A binder for this site on a bacterial metalloregulator of the ArsR/SmtB family must cover a surface that is largely polar. Serines, aspartates and arginines project from its helices, and the neighboring strands mix basic and nonpolar side chains. Every polar group that is buried gives up water, a cost that the interface has to repay.

Target sequence: MDIDEGHGSRNADKGKASPIAGELEREDVVRRTAELFGVLSDPTRLKIINVLSRAELCVGDIAKTVGASDSAVSHQLRVLRNMKVVEHRREGKMALYSLRDKHIKRILEQGLGHVQE

Starting binder, a 93-residue minibinder: MISLFEALKILLKLLKKYPKEGFKEFKKDLKKIKSEEELEKFIKENIDYFSDMFYLYVNAIFDGEFGASEEDIELIEKVVEKMAKIIEKVRSQ

The two are predicted to dock like this:
């Protein structure tokens, strides 16, 4: 018979820190994860992330694709870069943006799949 | 409200005061411009280049990369208001 108290077993593997409990109780990780989802909660930012999951693009091409001004896209790219979601590199005279975090692409795909089902 | 050419002169002053790696050529390109008409032509012919470099620089100032004074932040805000309008105008053509 296993102890199943719903908030952890009395026999929680002999008082050792459970990997599950450890992950659930690390407030720094939870806080940063919430911040990431906050970044994803804006439709314009989601469109930008979606476009960049498929190609490296300059600000002008992103703006054209998502139907926003260069100013609005540039602001959102600043937010995304500060959150380590996107990065850019110089190619000739152009700055090309791309996703920095592979996990963001997977999160986007799951969210889009869910709402389309 | 400042003119487009006044906005260019302020931008060049700020580029000199707060230099950023990778921006030497951008500054040199802008220094060649001697009139509002030349600036409009440059922006029209180089819209992606100008917009990319301009907003990278503006964002660096707003991110506090240089510790820019409140006065200079107010100046760049006026420049942004003017340059955003011409960029949008060019893109709508």
């Amino acid at each position: 018979m296993d102890i199943d108290e719903g908030h952890g077993s009395r026999n929680a593997d002999k008082g050792k820190a459970s990997p599950i409990a450890g992950e659930l109780e690390r407030e720094d990780v939870v806080r940063r994860t919430a911040e990431l989802f906050g970044v994803l909660s804006d439709p314009t930012r989601l469109k930008i992330i979606n476009v960049l999951s498929r190609a490296e693009l300059c600000v002008g091409d992103i703006a054209k694709t998502v139907g926003a001004s260069d100013s609005a896209v540039s602001h959102q790219l600043r937010v995304l870069r500060n959150m380590k979601v996107v990065e850019h590199r110089r190619e000739g005279k152009m700055a090309l943006y791309s996703l920095r975090d592979k996990h963001i692409k997977r999160i986007l795909e799951q969210g889009l799949g869910h709402v389309q089902e | 409200m400042i003119s487009l050419f006044e906005a260019l002169k302020i931008l060049l002053k700020l580029l000199k005061k707060y230099p950023k790696e990778g921006f030497k050529e951008f500054k040199k390109d802008l220094k060649k411009i001697k009139s509002e008409e030349e600036l409009e032509k440059f922006i029209k012919e180089n819209i992606d280049y100008f917009s990319d470099m301009f907003y990278l620089y503006v964002n660096a100032i707003f991110d506090g990369e240089f510790g820019a004074s409140e006065e200079d932040i107010e100046l760049i805000e006026k420049v942004v208001e003017k340059m955003a309008k011409i960029i949008e105008k060019v893109r709508s053509q």

All structures and binding outcomes here come from computation, not measurement. The binder lays its fourth helix across the site, flanked by contacts from its second and fifth. Mutations always refer to the binder, and each design is made from and compared with the parent, the best design up to that point.

## Design 1: Y55F

Y55F is predicted to improve binding greatly and gives the new parent. Both rings pack from the fourth helix against target D70, S71 and S74, so the contacts do not explain the gain. The tyrosine hydroxyl has no evident hydrogen-bond partner on the target, and removing it may save a desolvation cost in this particular binder.

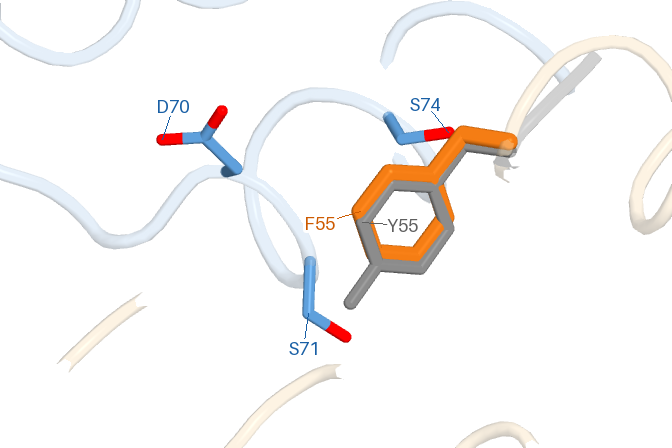
Y55F beside target D70, S71 and S74, with the old side chain gray, the new one orange and target residues blue. Only one of the repeated predictions is pictured each time, with dashes for its possible hydrogen bonds; some don't hold up in repeat predictions, and the text doesn't count them.

## Design 2: V80H

The V80H design is a poorer predicted binder and is set aside. Valine and histidine alike only graze target S71 from the fifth helix. Elsewhere, the backbone of binder F62 gains a hydrogen bond to target R78, while binder E88 leaves target S69. A larger, polar ring may disturb how the helix sits.

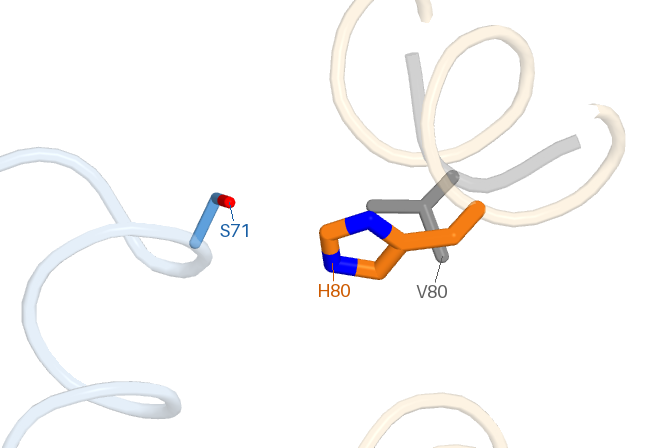
V80H near target S71.

## Design 3: D52F

D52F is predicted to impair binding severely, and the parent stays. In the fourth helix, the aspartate lies against target A95 and hydrogen-bonds to its backbone. With phenylalanine, the complex cannot be modelled reliably. The ring is unable to make that bond and is probably too bulky so close to the target's main chain.

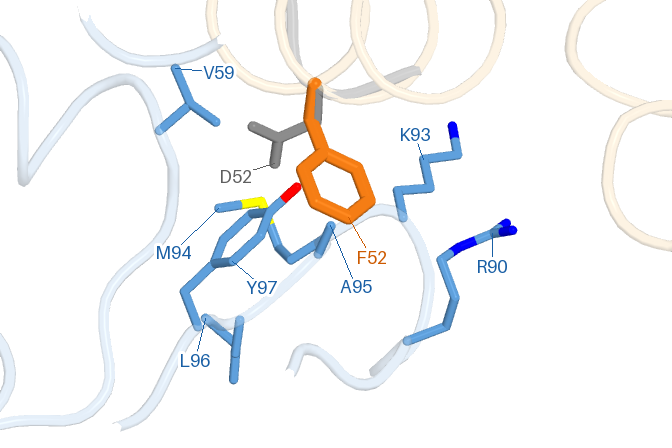
D52F laid onto the parent's pose, among target V59, R90, K93, M94 and A95.

## Design 4: Y49R

Y49R makes a poorer predicted binder and is not kept. The tyrosine, in the fourth helix, packs against target K93, whereas arginine brings a positive charge up to that lysine. Repulsion is the likely cost. Binder D52 gains contact with target M94, but binder M53 loses its contact with target R90.

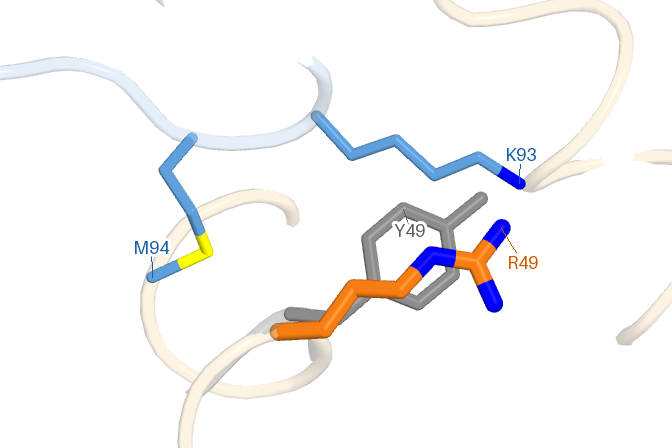
Y49R beside target K93 and M94.

## Design 5: E88M

Predicted binding is greatly impaired by E88M, which is discarded. The glutamate rests against target S69 from the fifth helix, and the methionine design finds no dependable binding arrangement. A nonpolar side chain may suit this polar spot badly, although the modest original contact hardly accounts for so large an effect.

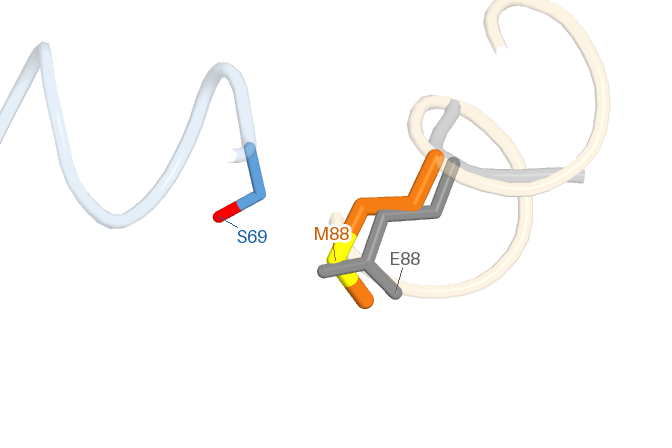
E88M laid onto the parent's pose, beside target S69.

## Design 6: M53V/E88Q/R91T

M53V/E88Q/R91T is a far poorer predicted binder, so the parent is unchanged. In the parent, binder M53 packs against target R90, binder E88 touches target S69, and binder R91 forms a salt bridge with target D70. The variant cannot be placed on the target with confidence. Threonine certainly cannot replace that salt bridge, but any of the three mutations could be responsible.

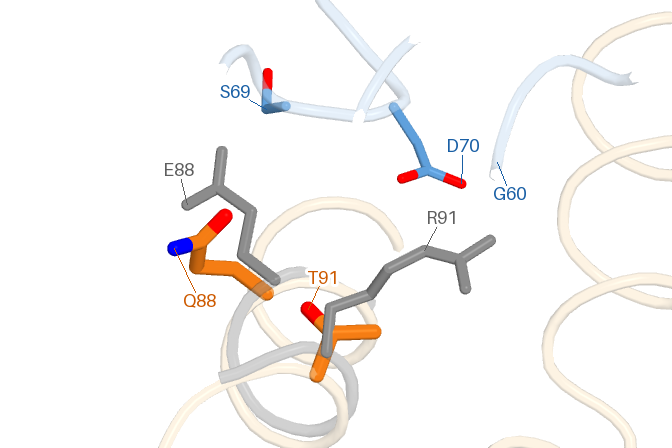
R91T and E88Q laid onto the parent's pose, near target G60, S69 and D70.

## Design 7: G22E

G22E is predicted to improve binding and is carried forward. This second-helix position hydrogen-bonds through the backbone to target R90 both before and after, so no new contact explains the result. Glutamate favors a helix more than glycine does, and its negative charge may also suit the nearby arginine.

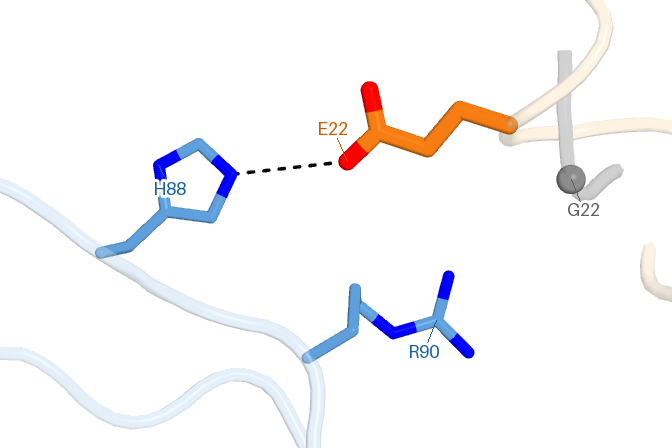
G22E near target H88 and R90.

## Design 8: S51A

With S51A the design is a poorer predicted binder, and serine is retained. Its hydroxyl hydrogen-bonds from the fourth helix to target D70, which alanine merely brushes. Since the mutation removes only that hydroxyl, the bond itself probably matters.

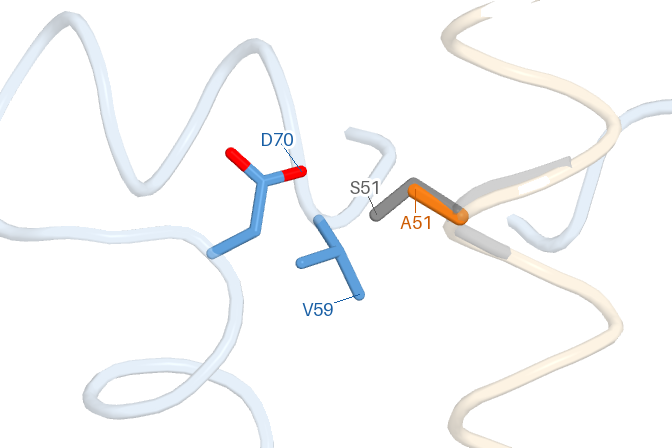
S51A near target V59 and D70.

## Design 9: D52S/S69T/M83F

D52S/S69T/M83F is a better predicted binder and becomes the parent. Serine 52 keeps the hydrogen bond to the backbone of target A95, though not the aspartate's packing. Binder positions 69, in a loop, and 83, in the fifth helix, have no lasting target contact before or after. Binder D29 gains a salt bridge with target K93, while binder D48 approaches the similarly charged target D61.

A neutral hydroxyl may be cheaper to bury than a carboxylate, but the gain cannot be assigned to one mutation.

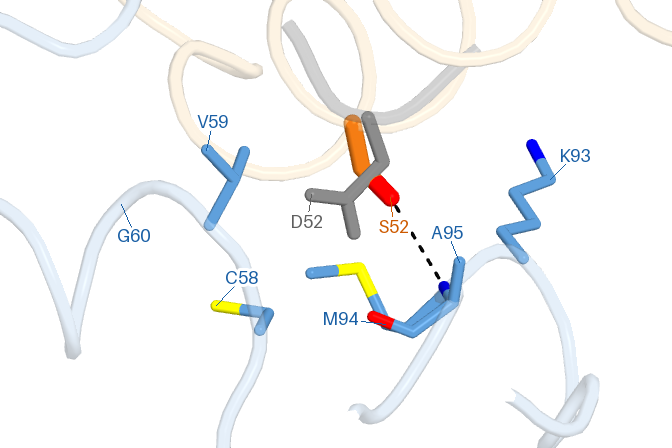
D52S among target C58, V59, G60, K93, M94 and A95.

## Design 10: I87M/R91Q

I87M/R91Q is predicted to impair binding sharply and is dropped. Both parent residues pack from the fifth helix against target D70, and the arginine also pairs with its charge. Methionine makes no steady contact, and neutral glutamine scarcely reaches it. Binder S52 also loses its bond to target A95 and packs against target M94. Stripping partners from the aspartate is a plausible cause, though the two mutations' shares are unknown.

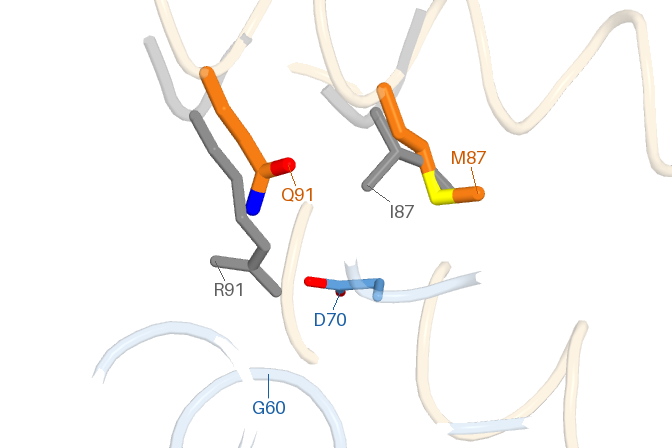
R91Q and I87M near target G60 and D70.

## Design 11: E25P/S52D/F55L

The combination E25P/S52D/F55L yields a much poorer predicted binder and goes no further. Proline removes the salt bridge from binder E25 to target K93 and probably distorts the second helix. Consistent with this, binder E22 loses its bond to target R90, and binder D29 its salt bridge to target K93.

Aspartate 52 still bonds to the backbone of target A95, adding a salt bridge to target R90 and packing against target M94. Leucine 55 touches the same residues as phenylalanine. An added salt bridge evidently need not offset losses elsewhere.

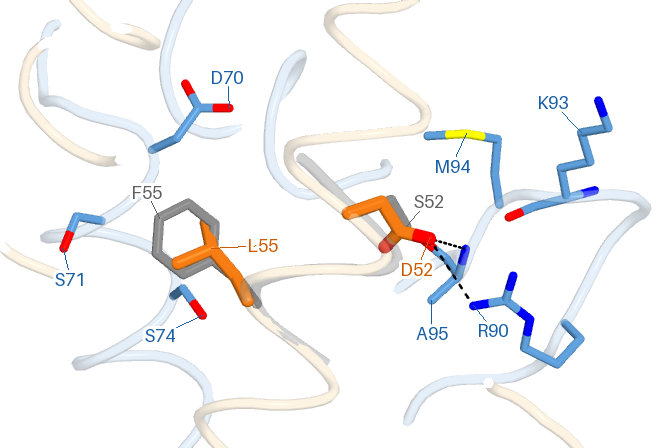
F55L and S52D with target D70, S71, S74, R90, K93, M94 and A95.

## Design 12: Y49E/I86F

Y49E/I86F is predicted to improve binding, and both mutations pass into the parent. Where tyrosine 49 packs against target K93, glutamate lies against both K93 and M94. Position 86, in the fifth helix, stays out of steady contact with the target. Binder S52 regains packing against target A95, and binder E22 loses packing against target R90.

An acid beside the lysine fits the result with arginine in design 4, although no salt bridge appears and I86F may contribute from within the binder.

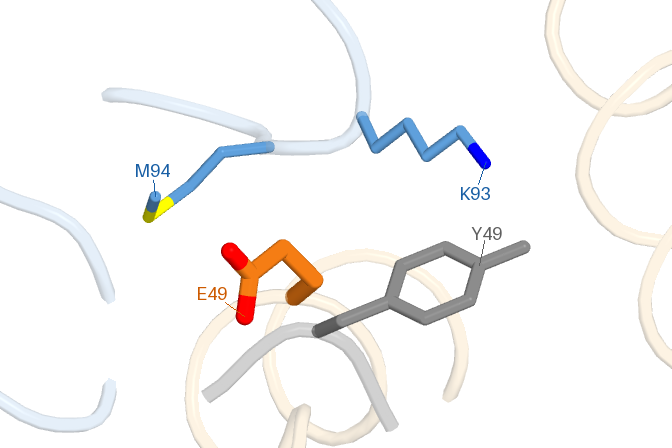
Y49E beside target K93 and M94.

## Design 13: F55L

On its own, F55L gives a poorer predicted binder, so phenylalanine stays. Leucine still meets target D70, S71 and S74, but a branched side chain may cover them less well than a flat ring. Binder D48 also loses contact with target C58, and the packing of binder S52 shifts from target A95 to M94.

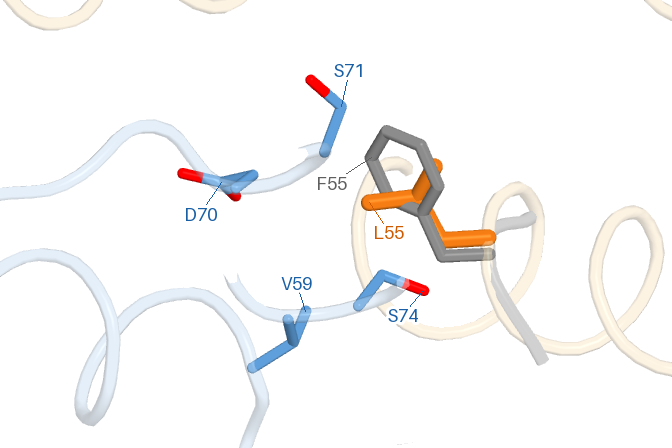
F55L near target V59, D70, S71 and S74.

## Design 14: F55Y/F62L

F55Y/F62L leaves predicted binding essentially unchanged, and the parent stands. Tyrosine 55 keeps the ring's contacts, and leucine 62, farther along the fourth helix, packs against target R78 as phenylalanine does. Binder M53 gains contact with target A95, and binder E88 bonds to the backbone of target D70 despite their like charges.

The large difference in design 1 does not reappear. Either F62L compensates, or the cost of the hydroxyl depends on the rest of the binder.

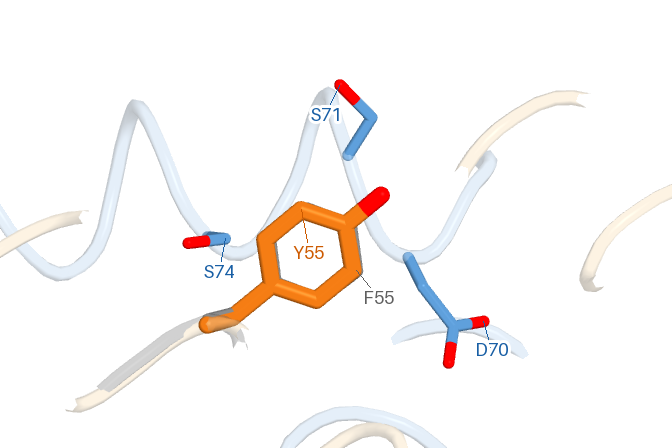
F55Y beside target D70, S71 and S74.

## Design 15: S51P/F55V/I87L

A far poorer predicted binder results from S51P/F55V/I87L, which is set aside. All three parent residues touch target D70, and no reliable complex emerges without them. Proline removes a hydrogen-bonding hydroxyl and strains the fourth helix, valine is much smaller than the ring, and leucine changes the branching at 87. Their separate effects are unresolved.

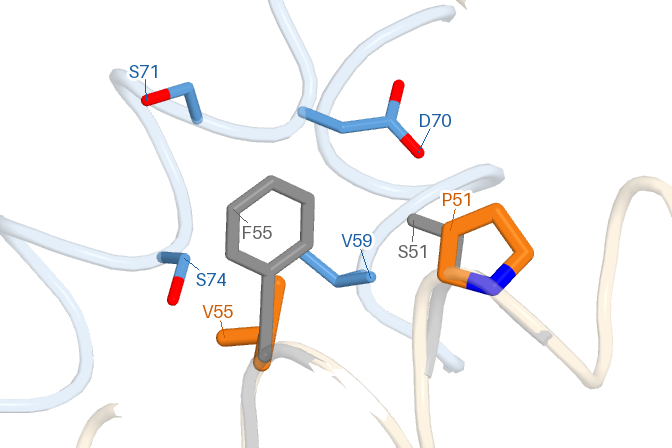
F55V and S51P laid onto the parent's pose, near target V59, D70, S71 and S74.

## Design 16: F62M

F62M makes no clear difference to predicted binding and is not adopted. Methionine packs against target R78 just as phenylalanine does, and binder D48 gains contact with target M94. Together with design 14, this suggests that position 62 needs nonpolar bulk at most, with no requirement for a ring.

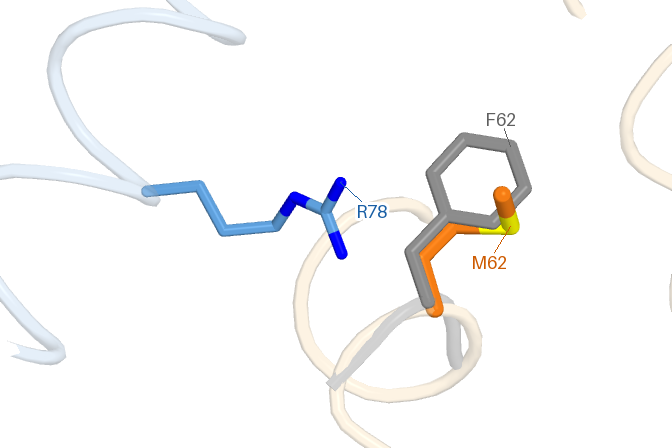
F62M against target R78.

## What the target wants

The best design is design 12, a far better predicted binder than the start, with a confidently modelled interface. It carries G22E/Y49E/D52S/Y55F/S69T/M83F/I86F.

Final binder: MISLFEALKILLKLLKKYPKEEFKEFKKDLKKIKSEEELEKFIKENIDEFSSMFFLYVNAIFDGEFGATEEDIELIEKVVEKFAKFIEKVRSQ

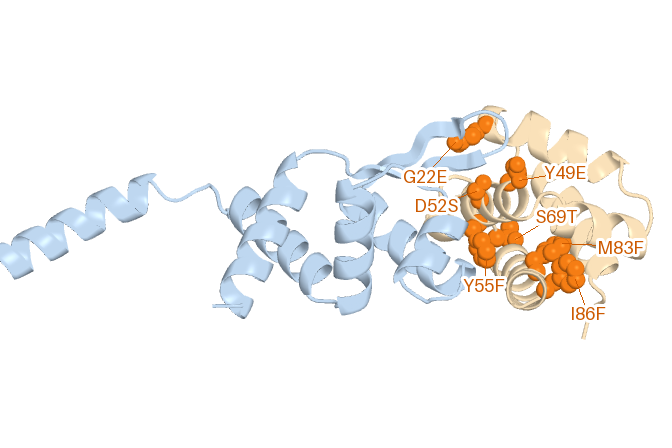
The final complex, with the target pale blue, the binder pale orange and side chains that differ from the start shown as orange spheres.

The predictions favor surrounding target D70 with complementary groups: a hydroxyl at binder position 51, an aromatic ring at 55, isoleucine at 87 and arginine at 91. The ring, most consistently phenylalanine, also covers target S71 and S74. Support for positions 87 and 91 comes only from combined mutations.

Along the target's strands, they favor a small hydrogen-bonding side chain at binder position 52, facing the backbone of A95. Acidic binder residues suit the surroundings: E22 bonds to target H88 and R90 in the final model, while D29 and E49 meet target K93.

Binder position 62 accepts several nonpolar side chains against target R78. Nearby, binder N59 bonds to target S74, binder D63 pairs with target R78 and R81, and binder E65 with R81, though these positions are never varied.

The predictions disfavor positive charge at binder position 49, a bulky ring at 52, a smaller aliphatic residue at 55, histidine at 80 and methionine at 88. Proline in the contacting helices is also best avoided, although it appears here only alongside other mutations.